# A minibinder for a DUF2240 family protein

The target was a DUF2240 family protein from Methanomethylovorans.

Target sequence: MDEFLCVVSAPFKQHATDRISIRDFEFALSFGLKWMSPENASKVRDTALALRLLEADENKLVPTFDIGKVEIPRGFRPSEKIFHERPLIEQIMAMIAACSGMDNRNVAALISRKQETLGDMVDIEIAALVVAREIGCDISRIYPKVLADMFPNME

Starting binder: SRRRRRRRRRRRLANRVFRIGLRLIQKAVREFLRRLRREGREGTREGRREIREAREIVKALLFILFHIALLIRAL

Here is the predicted structure of the unmutated complex.
Amino acid sequence: MDEFLCVVSAPFKQHATDRISIRDFEFALSFGLKWMSPENASKVRDTALALRLLEADENKLVPTFDIGKVEIPRGFRPSEKIFHERPLIEQIMAMIAACSGMDNRNVAALISRKQETLGDMVDIEIAALVVAREIGCDISRIYPKVLADMFPNME
Amino acid sequence: SRRRRRRRRRRRLANRVFRIGLRLIQKAVREFLRRLRREGREGTREGRREIREAREIVKALLFILFHIALLIRAL
């Protein structure tokens, strides 16, 4: 069971509902369950929205998955790992899959072929960014992250 | 509308510039690697150093190409 999925589902289980306000979601994670700071609860909300695990409808959050199928282990408490950003390559691959409708295996294959056409002369993140651009995905949000990762000492 | 048509034209130009630039980079990489292989330097210490230097150049060229495509759309 994905640890992050347990964290996202907990506020809904606590309120026995599939729609809660943004404030109630963040309050449940921070002051209710005492799992994290209010700041980190806001980060969980933002990450869950970006991953499309939640959708915003007015001031309410609605899960895109079946809350009832998520079992939160007794004594569960999130680790610090849930706040680590996913590897850049995973973020780019997820973006391509969402943009194109392709599954992850086909996305990986396209990226691998792109690396080959570039003579294996570039890192996988760059090859993935090229694929995203060629397909027509909006790379505006991810591009600065890739640039910063590849040129860490550039001003 | 006229604004919408200009945005489409800029997008098409940016895509074409990106495609042409990418193919030029790919061709240059293939010719570089073919030359190393033909000259028997592939796998040598000298060849590996040349490959490391070329990787930095290719990375820089690709990001320059990304920037050019972004600038075309902004104009």

All structures and binding effects were computed rather than measured, and may be mistaken.

## F63L/L70I

The binder's F63 lay against target I126, Y143, V146, L147, M150 and F151, while its L70 touched Y143. With F63L/L70I, the binder was predicted to grip the target worse. Of those partners, L63 kept only Y143 and F151, and I70 still met Y143. Leucine was probably too small for this broad hydrophobic patch.

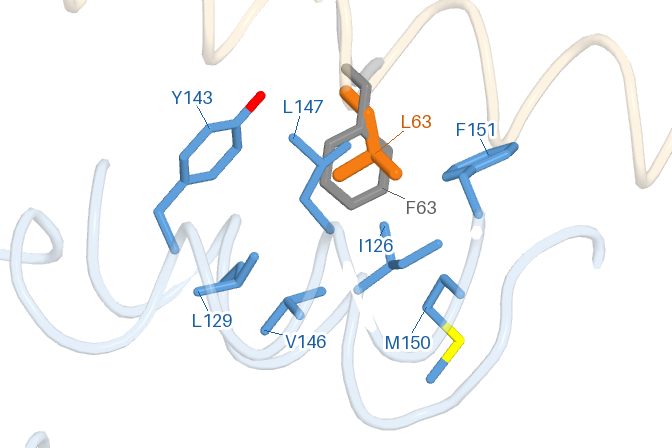
F63L near target I126, Y143 and F151, with the old side chain gray, the new orange and the target blue. These views use one predicted model apiece and draw its polar contacts as dashes; the text goes by what most predictions agree on, which may be fewer bonds.

## F18Q/H67F

Binder F18 rested on target V130 and R133, and binder H67 hydrogen-bonded to target Y143. Against F18Q/H67F, the parent was predicted to be much the better binder. The variant could not be placed reliably, so its contacts offered no explanation.

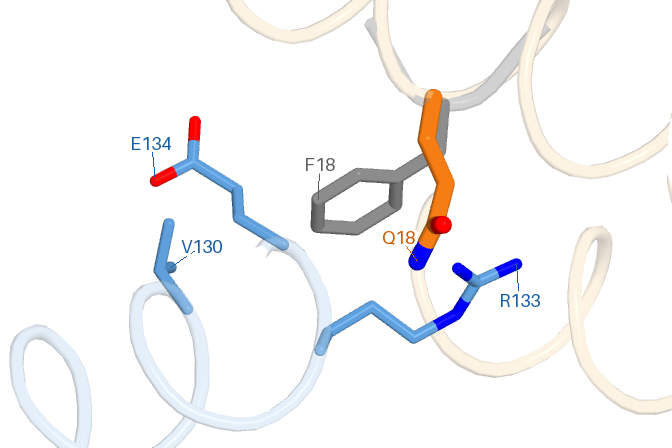
F18Q, overlaid on the parent's pose, near target V130, R133 and E134.

## N15D/H67G

Binder N15 and H67 hydrogen-bonded to target R133 and Y143, respectively. Introducing N15D/H67G gave far looser predicted binding. Again no dependable pose emerged, although glycine may have weakened the binder's second helix.

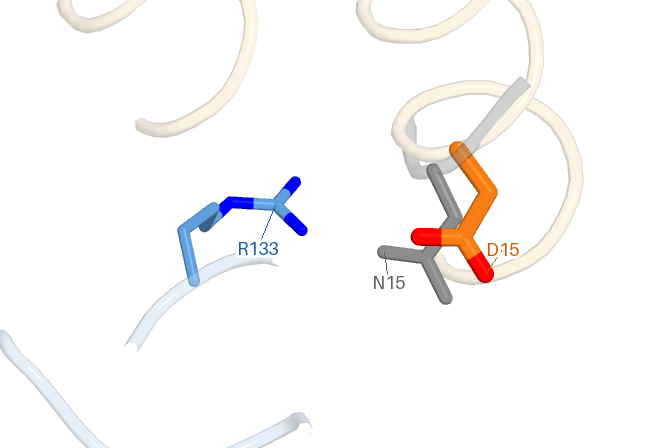
N15D, overlaid on the parent's pose, near target R133.

## I64E/F66I

Binder I64 had no lasting partner, whereas F66 reached target L129, V130, R133, I139 and Y143. With I64E/F66I, the modelled grip was worse. I66 retained only L129 and Y143, suggesting poorer coverage, though the new glutamate may also have mattered.

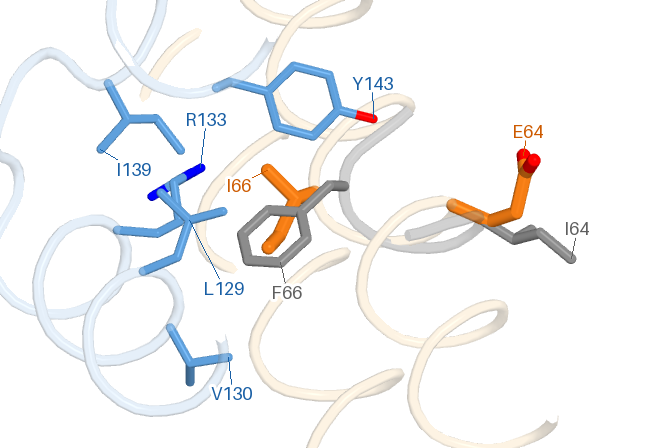
I64E/F66I with target L129, V130, R133, I139 and Y143.

## F66L/L70M

Binder F66 and L70, a helical turn apart, shared target Y143. The F66L/L70M variant was predicted to outperform the parent and took its place. L66 kept target L129, R133 and Y143, while M70 extended to I139 and S140. The flexible methionine plausibly covered surface that the smaller leucine vacated, but neither replacement was tested alone.

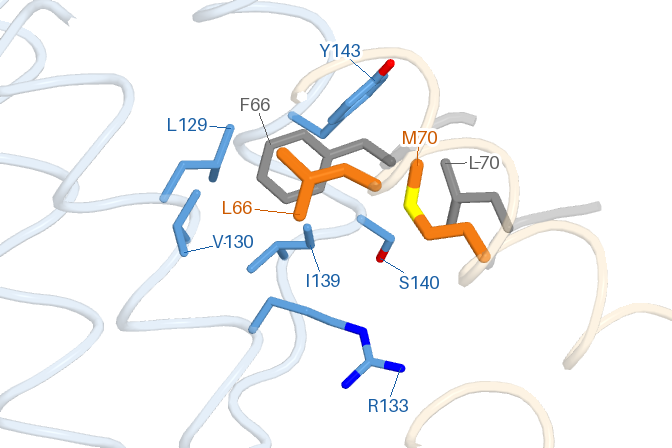
F66L/L70M with target L129, R133, I139, S140 and Y143.

## K59M/L66F

Binder K59 lay along target I126, M150 and F151 and hydrogen-bonded to the M150 backbone; binder L66 touched target L129, R133 and Y143. Introducing K59M/L66F gave much looser computed binding. F66 recovered its original partners, but M59 kept only a nonpolar contact with M150, and binder M70 lost target I139. The missing lysine hydrogen bond and competition between positions 66 and 70 were both plausible causes.

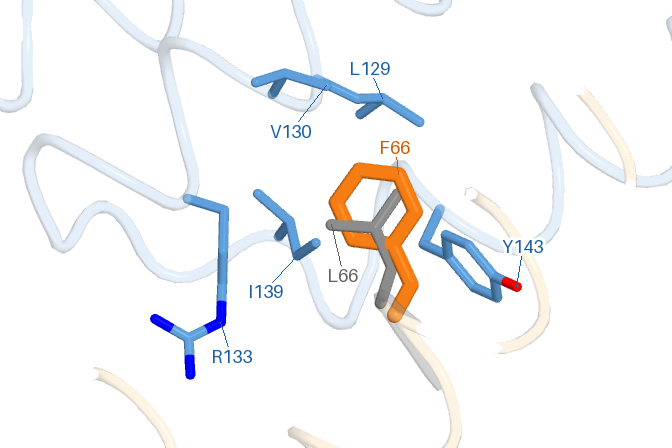
L66F with target L129, V130, R133, I139 and Y143.

## A14V/L66I

Binder A14 grazed target R133, one of L66's partners. With A14V/L66I, the binder was expected to hold the target less well. V14 remained marginal, and I66 lost R133. Isoleucine, branched close to the backbone, seemed to fit here less well than leucine.

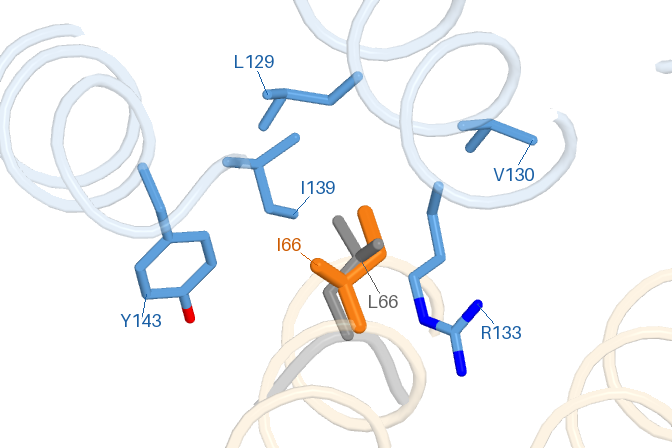
L66I with target L129, R133 and Y143.

## Q26R/M70N

Binder Q26 hydrogen-bonded to target T117 and touched L118, while binder M70 covered target I139, S140 and Y143. Compared with Q26R/M70N, the parent was by far the better predicted binder. R26 lost the hydrogen bond and approached target K114, and N70 made no lasting contact. Charge repulsion and lost packing probably both contributed.

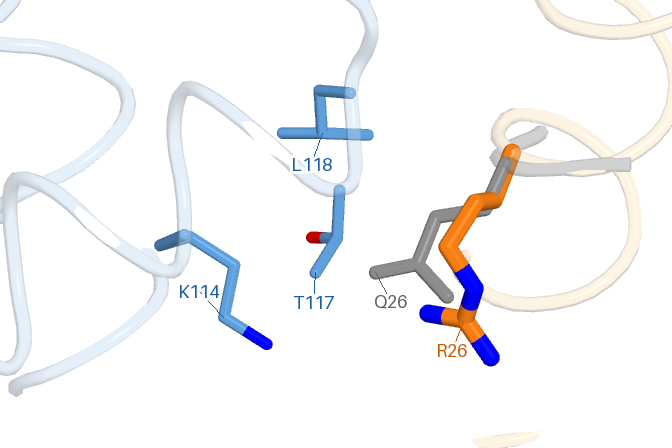
Q26R with target K114, T117 and L118.

## R9A/R73E

Neither R9 nor R73 of the binder engaged the target consistently. Introducing R9A/R73E gave tighter predicted binding, and this variant became the parent. A9 remained unengaged, but E73 formed a salt bridge with target R133. That pairing was the likeliest reason, although reducing the binder's large positive charge may also have helped.

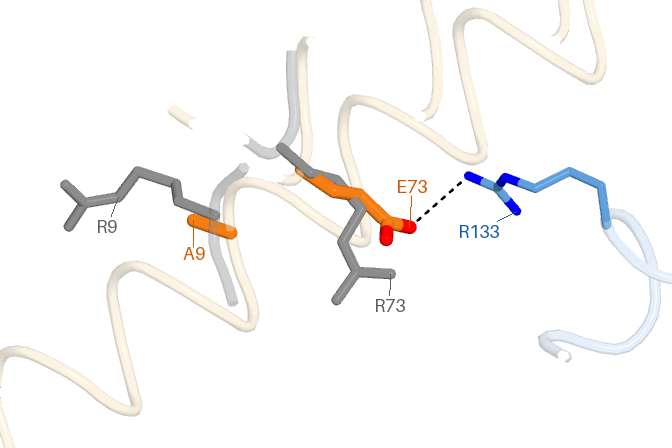
R9A/R73E with target R133.

## A14G/V29I

Binder A14 brushed target R133, and binder V29 skimmed target L118, G119 and M121. With A14G/V29I, the modelled grip was about the same, and the parent was retained. The G14 backbone hydrogen-bonded to R133, and I29 settled against L118 and M121. Glycine's cost to the helix may have offset these gains.

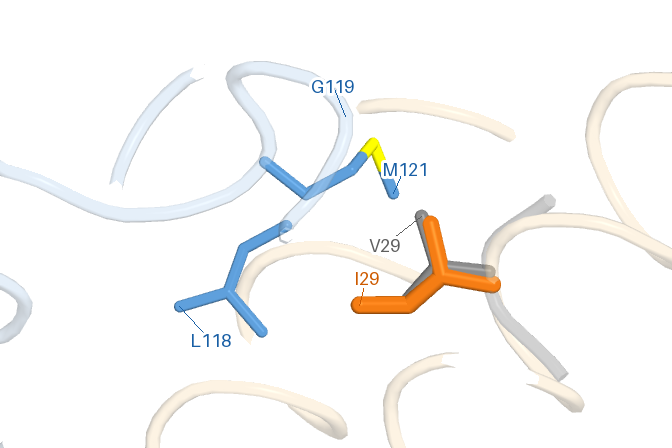
V29I with target L118, G119 and M121.

## I51E/R55H

Binder I51 scarcely reached target M121, while binder R55 leaned on it and hydrogen-bonded to the target's D120 backbone. The parent was predicted to bind better than I51E/R55H. H55 touched target M121 and V122 and bonded to D123 instead; E51 stayed peripheral. Histidine perhaps substituted poorly for a long cation beside this acidic loop, and glutamate added a like charge.

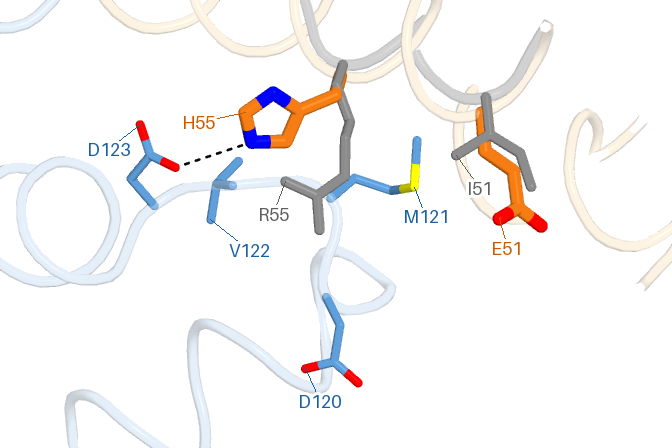
I51E/R55H with target D120, M121, V122 and D123.

## I25P/F63V

Binder I25 grazed target L118, and binder F63 spanned the target's hydrophobic patch around I126 and L147. Introducing I25P/F63V loosened predicted binding greatly. P25 had no lasting contact, and V63 nestled against only target L147 and F151. Valine probably underfilled the patch, while proline may have distorted the binder's first helix.

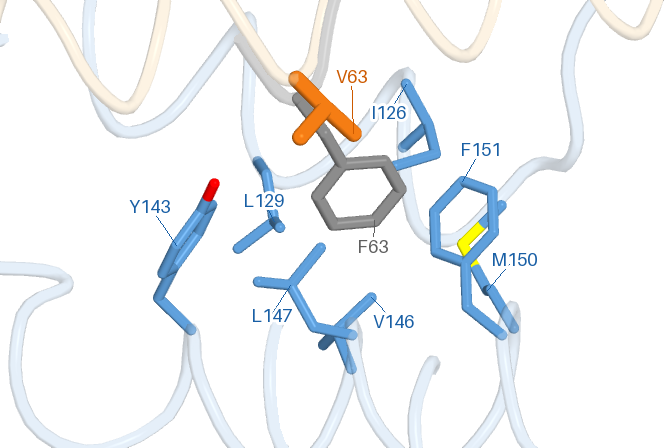
F63V with target I126, Y143, L147, M150 and F151.

## F18K/I51L

Binder F18 covered target V130, R133 and E134, and binder I51 lay at the edge of target M121. With F18K/I51L, the computed grip was far worse. K18 formed a salt bridge with E134 but left V130, while L51 closed on M121. The ion pair apparently could not replace the aromatic ring's packing.

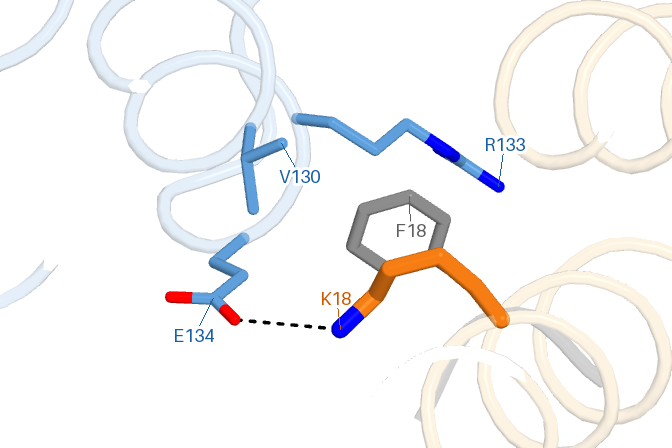
F18K with target V130, R133 and E134.

## N15Y/L22M

Binder N15 hydrogen-bonded to target R133, and binder L22 touched target V130 and E134. Against N15Y/L22M, the parent remained the better predicted binder. Y15 bonded to the target backbone at R133 and G136, and M22 traded E134 for target L118. These contacts did not clearly explain the decline.

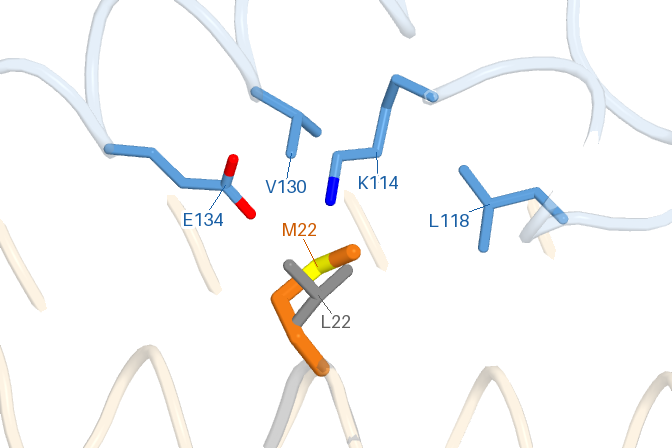
L22M with target L118, V130 and E134.

## V29A/K59Y

Binder V29 lightly touched the target around G119, while binder K59 met target I126, F151 and the M150 backbone. Introducing V29A/K59Y gave much looser modelled binding. A29 stayed marginal. Y59 hydrogen-bonded to target D123 but, like methionine before it, lost F151 and the bond to M150, suggesting that lysine's particular contacts mattered.

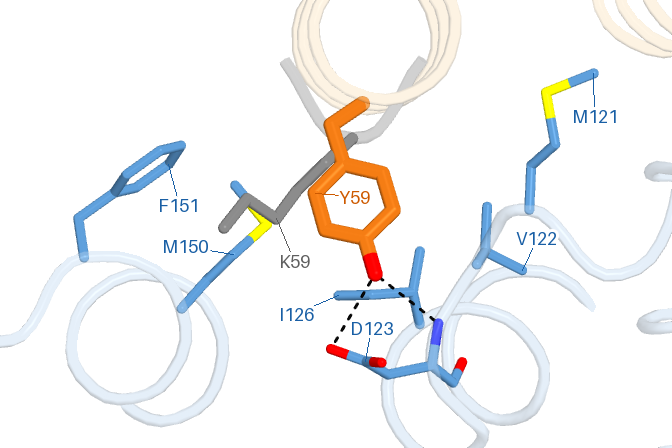
K59Y with target V122, D123, I126, M150 and F151.

## L22M/R55L

Binder L22 rested on target V130 and E134, and binder R55 held target M121 and the D120 backbone. With L22M/R55L, the binder was predicted to grip worse. M22 again shifted to target L118, and L55 kept M121 without the hydrogen bond. Either change could have been responsible.

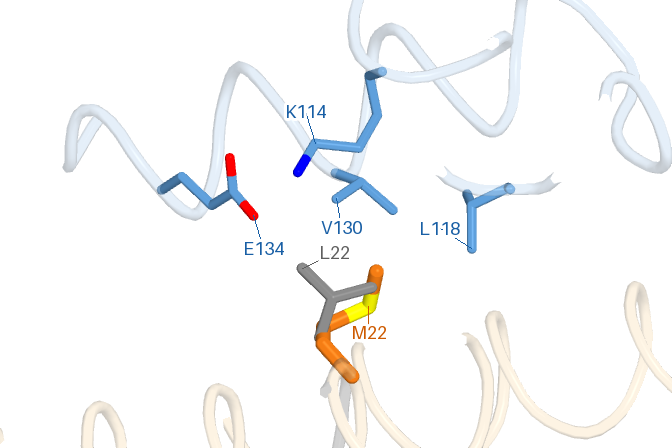
L22M with target K114, L118, V130 and E134.

## L66E/E73W

Binder L66 sat among target L129, R133, I139 and Y143, and binder E73 paired with R133. The parent was predicted to bind far better than L66E/E73W. The variant adopted a different pose, with E66 touching only Y143 and W73 unengaged. A charge in a largely nonpolar site and the lost salt bridge were likely causes.

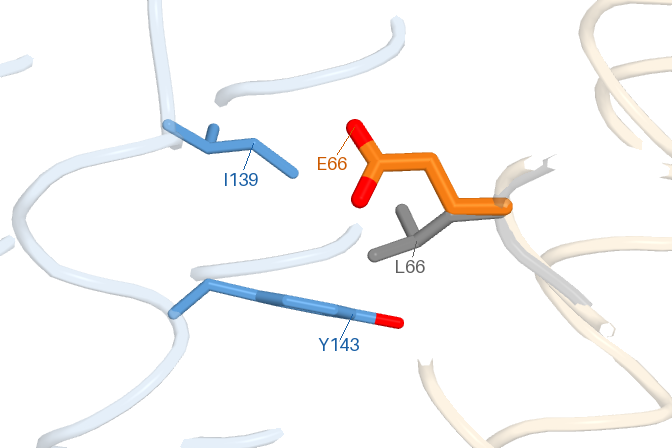
L66E near target I139 and Y143, with the parent overlaid on the new pose.

## The resulting design

The best design overall carried R9A/F66L/L70M/R73E and was predicted, with a confidently modelled interface, to bind better than the starting binder.

Final binder: SRRRRRRRARRRLANRVFRIGLRLIQKAVREFLRRLRREGREGTREGRREIREAREIVKALLFILLHIAMLIEAL

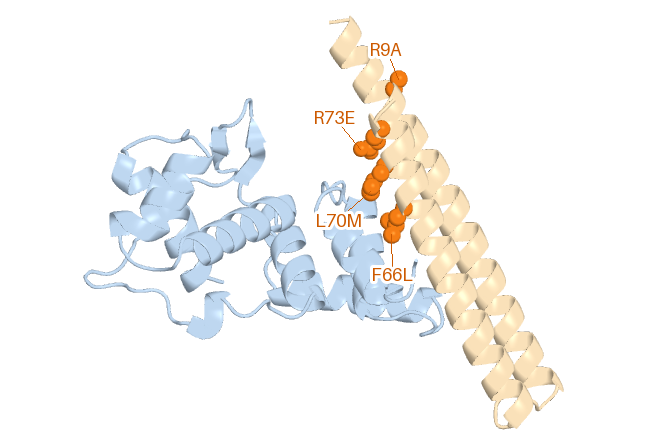
The final complex, with the target pale blue, the binder pale orange and the R9A/F66L/L70M/R73E side chains as orange spheres.

## What the predictions favored

Because replacements came in pairs, preferences at single positions remained inferences. On the binder's second helix, the predictions favored a large aromatic at 63 for the target's hydrophobic patch, with leucine at 66 and methionine at 70 around target I139 and Y143. On the first helix, they favored nonpolar F18 and L22 over target V130.

Polar contacts framed this core: binder K59 and R55 donated hydrogen bonds to the target backbone at M150 and D120, binder Q26 bonded to target T117, and binder N15 and E73 engaged target R133.

The predictions argued against smaller side chains at 63, isoleucine or a charge at 66, polar residues at 18 or 70, a cation at 26, and loss of the long basic side chains at 55 and 59. Additional contacts alone did not ensure tighter predicted binding.